Target, a DUF3221 domain-containing protein from Eubacteriales: MKKLLMLISIISLFTVGCTSNNSNEKGKIDIRGKVTSINIDGDNSTILVEGKLEDDTNYDEAYITITKDTKIQKYDMDDSFNSSELELGFIVEVIFEGPVKETSPAQGTAKVLKIISE

Starting nanobody, numbered sequentially along the chain: DVQLVESGGGLVHPGGSLRLSCAASGRTSRLFVMGWFRQAPGKDREFVAAISLIDDTTYYADSVQGRFTISRDNDKNSVYLQMNSLKPEDTAVYYCAASTDLRLSSDPSDYKYWGRGTQVTVSS

The two are predicted to dock like this:
Amino acid sequence: MKKLLMLISIISLFTVGCTSNNSNEKGKIDIRGKVTSINIDGDNSTILVEGKLEDDTNYDEAYITITKDTKIQKYDMDDSFNSSELELGFIVEVIFEGPVKETSPAQGTAKVLKIISE
Amino acid sequence: DVQLVESGGGLVHPGGSLRLSCAASGRTSRLFVMGWFRQAPGKDREFVAAISLIDDTTYYADSVQGRFTISRDNDKNSVYLQMNSLKPEDTAVYYCAASTDLRLSSDPSDYKYWGRGTQVTVSS
Repeated sequence: MKKLLMLISIISLFTVGCTSNNSNEKGKIDIRGKVTSINIDGDNSTILVEGKLEDDTNYDEAYITITKDTKIQKYDMDDSFNSSELELGFIVEVIFEGPVKETSPAQGTAKVLKIISE
Repeated sequence: DVQLVESGGGLVHPGGSLRLSCAASGRTSRLFVMGWFRQAPGKDREFVAAISLIDDTTYYADSVQGRFTISRDNDKNSVYLQMNSLKPEDTAVYYCAASTDLRLSSDPSDYKYWGRGTQVTVSS
């Protein structure tokens, strides 16, 4: 929901229902972007992911907590992958678990992190 | 490897109900999405419904929304399609599909694994 869509509330806005004609609902990925910071602190890691807000994403910047319960997947590989193998520059997709703090950047805990590019 | 096995298909009258099941086995830990597609004779394979194995978010084709419900068993890698208010146009082979992509998709090319299908026939 961009501010631009709110601007059309006058004449062409009799088509308000037209903006809801997207019948192909897709699941959302919380964030897709590049790992630009990694901070390892005890049992957890915190990463900063920066990317572009896309049609299938919710956030463009987030501090993300990686716990021992976070599932980390590299491409379609079968092998286990842990947070110590994350590197700056990786492109990742993340789905959060639990509440997200709506700051800028957002703050969330990863349920799943998938590395899609190195 | 991943294997998908569908069951529960059959013959019903219009307005009836069926429940399809799909069991996934093998290397299922990398699966993030499971769904159902269908194919009627002479037609392209058509998206029906999908569910996230991560958070149970669901996604339905317009033609089945309100009539079909996708669900799953946690920890058993089984997905179900409850089909109510069946119509003759629902007649098709129904395929279970699975994806390693995180996002839900209506595009069959995004799904890596497919079952053999189960026939659903809605007729008087």

All structures and binding effects here are computed predictions, not experimental findings.

## I54V and R103S

These mutations shortened a CDR2 hydrophobe and removed a CDR3 charge. The starting design had no reliable pose, so neither residue had known contacts. In this binder, the pair was predicted to reduce binding. No pose emerged to explain why.

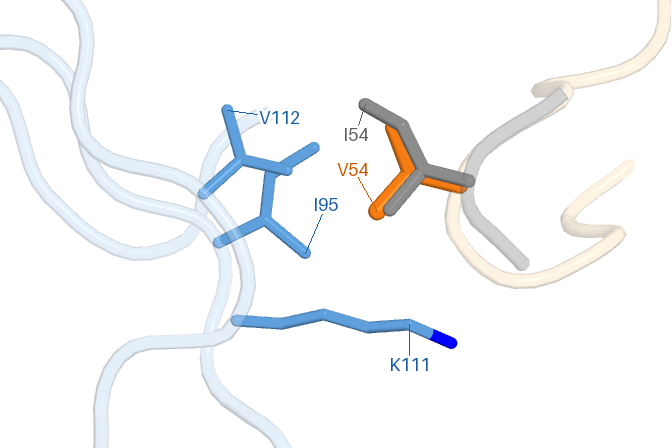
I54V near target I95, K111 and V112, with the old side chain gray, the new one orange and target residues blue. In every panel, a dashed line is a polar contact in that particular model; the text follows the consensus of the predictions, so the two can differ.

## T100D and R103M

Both mutations made CDR3 more negative, at positions without established partners. Predicted binding deteriorated versus the starting design, still the incumbent. The placement remained uncertain.

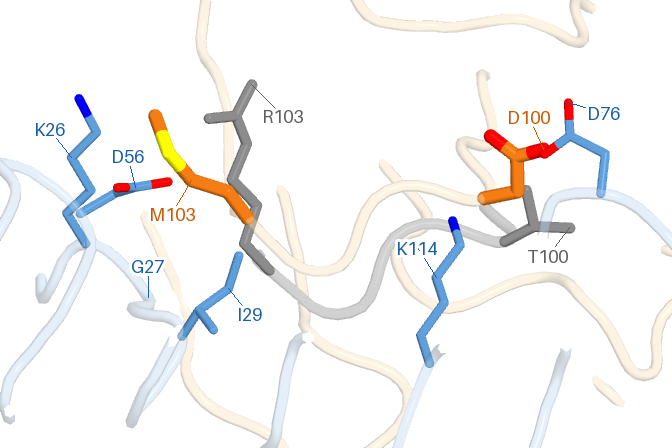
R103M and T100D near target K26, D56, D76 and K114.

## I54E and Y59N

Two large CDR2 residues, also without assigned contacts, gave way to more polar ones. Carrying them, the binder was predicted to bind worse than the incumbent. It again lacked a dependable pose.

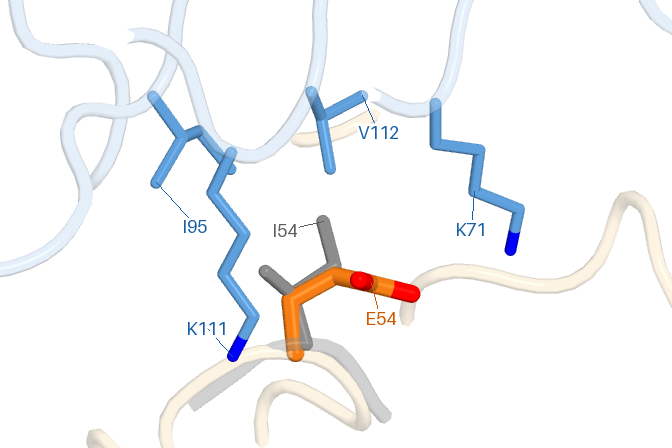
I54E near target K71, I95, K111 and V112.

## L102Y and K112R

This variant enlarged two CDR3 side chains whose partners were unknown. It was the weaker predicted binder, with no defined interface to suggest a cause.

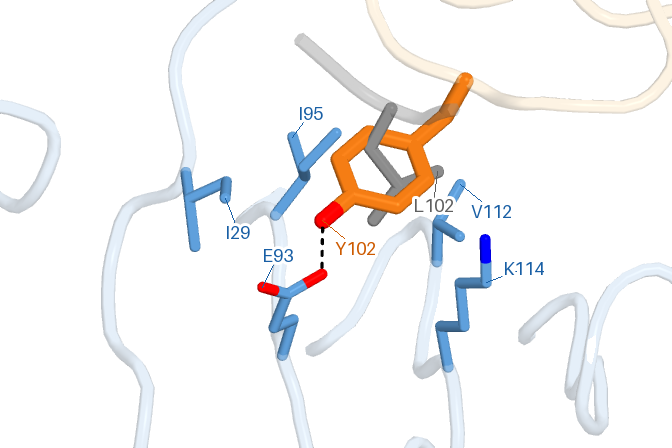
L102Y near target I29, E93, I95 and K114.

## R27H and R30S

Two CDR1 arginines without known contacts became smaller, largely neutral residues. The pair was predicted to boost binding greatly, and this variant became the incumbent.

A confident pose appeared, with binder H27 against target D78 and binder S30 against target D76. Charge does not explain this, since arginine normally suits aspartate. Shorter side chains may have fitted better, though neither mutation was tested alone.

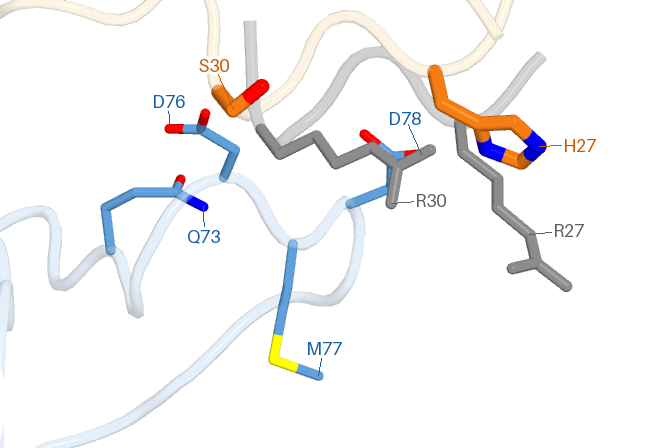
R30S and R27H near target D76, M77 and D78.

## T100N, S105Y and D107T

In CDR3, T100 hydrogen-bonded to target D76 and made a backbone hydrogen bond with target K114. Binder S105 grazed target E25 and K26, and binder D107 rested on target N24. With all three replaced, predicted binding deteriorated sharply. The pose was lost, perhaps because asparagine could not reproduce threonine's bonding geometry or tyrosine crowded the target loop.

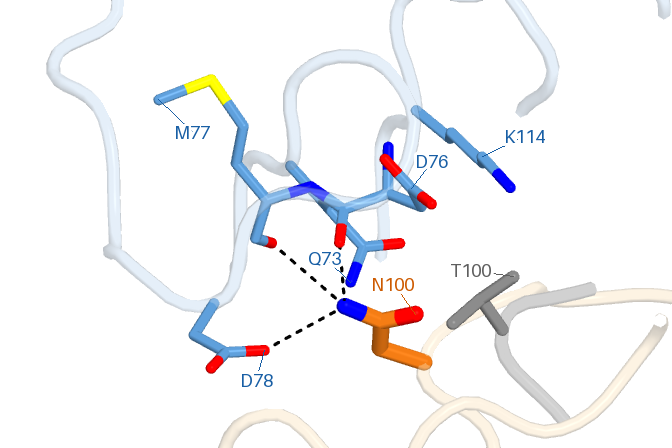
T100N near target Q73, D76 and K114.

## I54L, L102F and R103I

Binder I54 packed against target I95, K111 and V112, and binder L102 against target I29, E93, I95 and K114. Binder R103 formed a salt bridge with target D56, despite the nearby positive K26 and R32. Carrying these mutations, the binder was predicted to bind far worse. No reliable pose remained. Reshaping both hydrophobes around target I95 or removing the salt bridge could have been responsible.

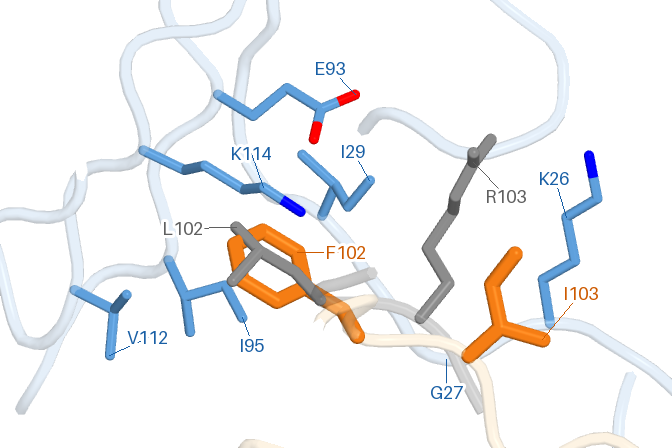
L102F and R103I near target K26, I29, I95 and K114.

## S29D and D101L

In CDR1, S29 made a backbone hydrogen bond with target K71, while D101 in CDR3 sat near the similarly charged target E93. The variant was much the weaker predicted binder and had no settled pose. Leucine should have relieved repulsion, but the new aspartate may have introduced some near target D78.

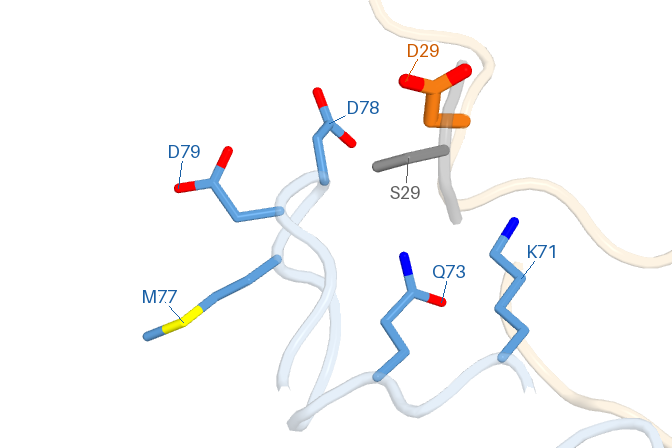
S29D near target K71, D78 and D79.

## Y59H and S105G

Binder Y59 lay against target E25 and K26 and hydrogen-bonded to the backbone of target G27. Binder S105 only brushed that loop. The pair was predicted to reduce binding heavily, and the pose became uncertain. Histidine may have lacked tyrosine's reach, or glycine may have loosened CDR3.

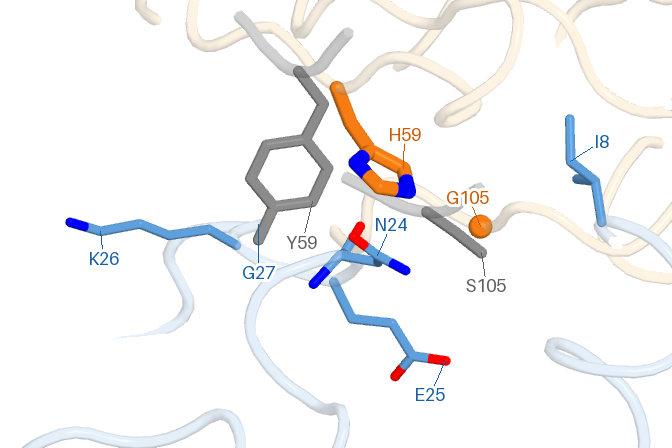
Y59H and S105G near target E25, K26 and G27.

## Y59L and L102Y

These mutations changed the binder's tyrosine on the target's E25–G27 loop and its leucine on target I95. Predicted binding fell far below the incumbent's. No dependable pose survived, possibly because position 59 lost its hydroxyl or a ring fitted poorly at 102.

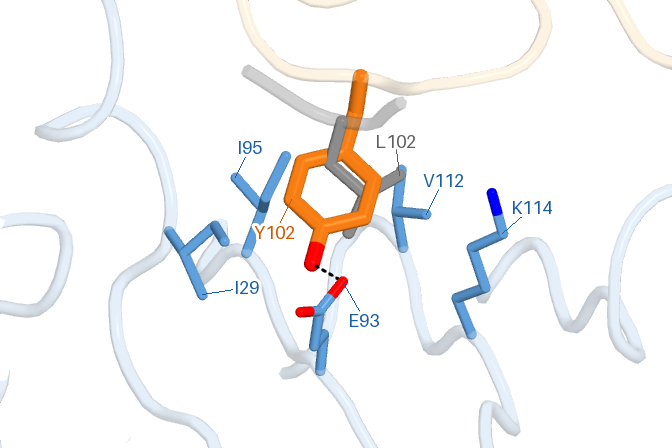
L102Y near target I29, E93, I95 and K114.

## L102G, D107L and D110Y

This CDR3 variant altered L102 on target I95, D107 on target N24, and D110, which formed a salt bridge with target K26. Carrying all three mutations, the binder was predicted to bind much worse. It could not be placed reliably, plausibly because it gave up both hydrophobic packing and a charge pair.

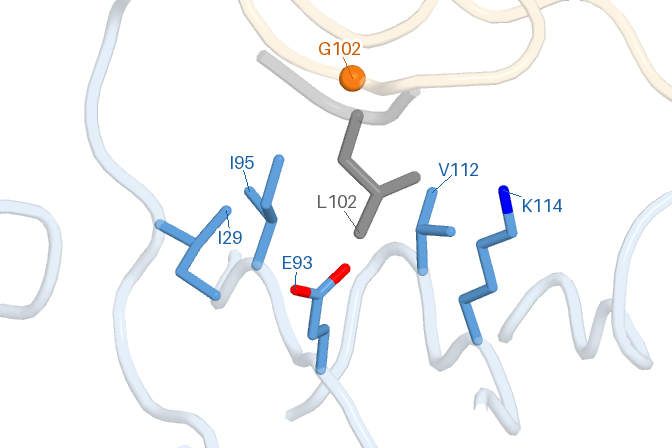
L102G near target I29, I95 and K114, with the variant laid onto the earlier design's pose.

## H27R, T57S and D101L

Binder H27 rested on target D78, T57 in CDR2 had no steady partner, and binder D101 lay near target E93. The variant was by far the weaker predicted binder. The pose vanished as arginine returned, consistent with a preference for histidine at 27, although the other mutations may have contributed.

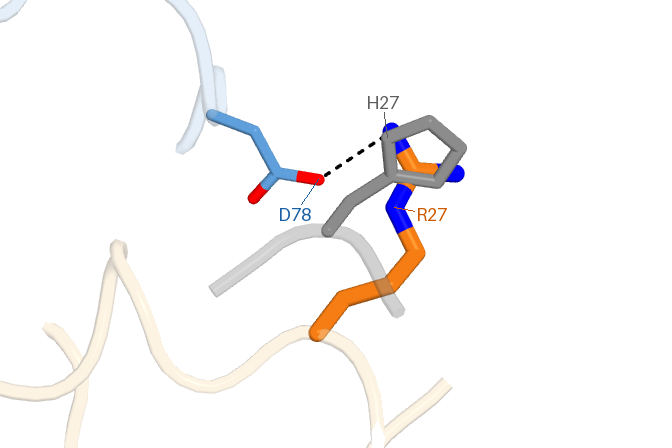
H27R near target D78.

## I54V and D101H

Binder I54 packed on target I95, K111 and V112, while binder D101 faced the acidic target E93. Replacing both was predicted to reduce binding severely, and left no trustworthy pose. Valine may have underfilled the patch, or histidine may have been unsuitable at 101.

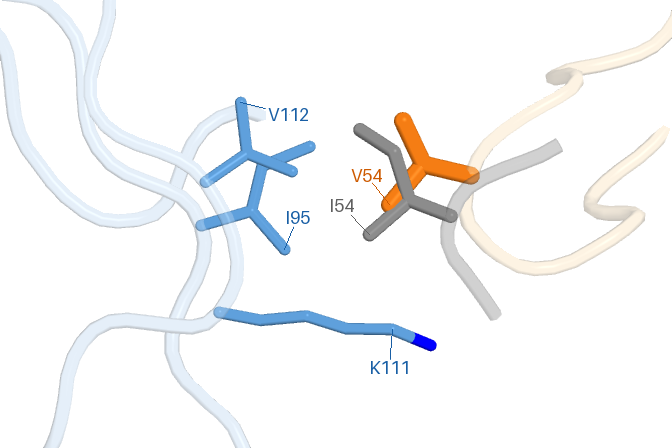
I54V near target I95, K111 and V112.

## S30I and S106T

Binder S30 touched target D76, and S106 in CDR3 hydrogen-bonded to the backbone of target E25. Predicted binding improved, making this variant the incumbent.

Binder I30 reached both target D76 and D78. Binder T106 kept the bonds to E25 and added one to the backbone of target S23, while binder L102 gained contact with target V112. The branched side chains probably extended the fit while preserving the useful hydroxyl at 106.

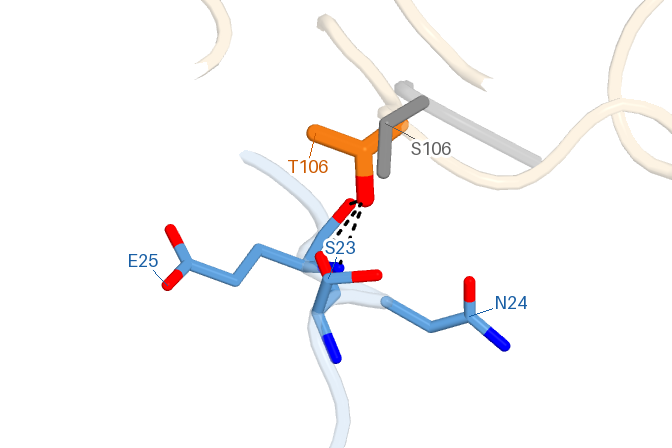
S106T near target S23, N24 and E25.

## V33A, D101L and L104V

In CDR1, V33 had no steady target contact. Binder D101 still sat near target E93, and binder L104 shared a backbone hydrogen bond with target G27. Carrying these mutations, the binder was predicted to bind better, and all three were kept.

A33 still had no steady partner, V104 retained the backbone bond, and L101 skimmed target K114. Binder Y59 gained packing on target G27, while binder R103 lost it on target G27 and I29, and T106 lost its backbone-to-backbone bond with E25. Relief of repulsion from E93 may have helped, but D101L had also appeared in two much weaker predicted binders and was never isolated.

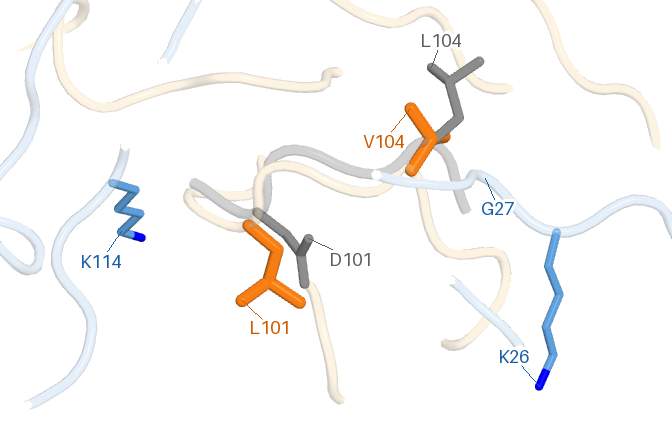
L104V and D101L near target K26, G27 and K114.

## What the predictions favor

The last variant was the best overall, with a confident interface and far better predicted binding than the start: DVQLVESGGGLVHPGGSLRLSCAASGHTSILFAMGWFRQAPGKDREFVAAISLIDDTTYYADSVQGRFTISRDNDKNSVYLQMNSLKPEDTAVYYCAASTLLRVSTDPSDYKYWGRGTQVTVSS

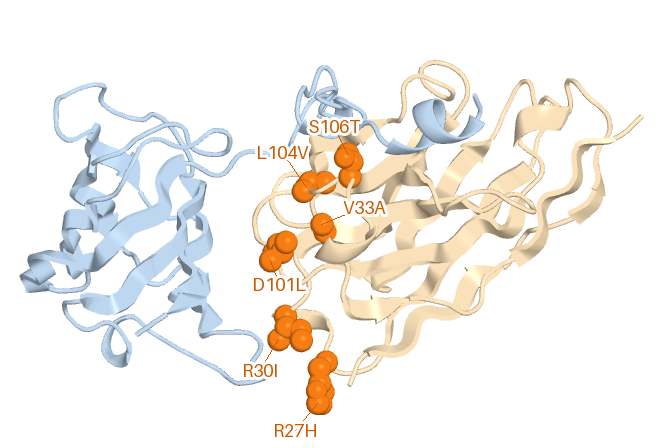
The final complex, with the target pale blue, the binder pale orange and side chains differing from the start as orange spheres.

The predictions favor aliphatic side chains at binder I54 and L102, covering target I95 and V112, with binder F32 alongside on target K71, Q73 and V112. The acidic D76–D78 loop suited histidine at binder 27, isoleucine at 30, hydrogen-bonding hydroxyls at S29 and T100, and a salt bridge from binder K112. The target's E25–G27 loop was held by binder Y59 and the backbone of V104, and target D56 paired with binder R103.

The predictions argue against arginines at binder 27 and 30, added acid near target D78, resizing positions 54 and 102, and replacing Y59. An uncharged residue at 101 may suit target E93. Every variant combined mutations, so these position-by-position preferences remain inferences.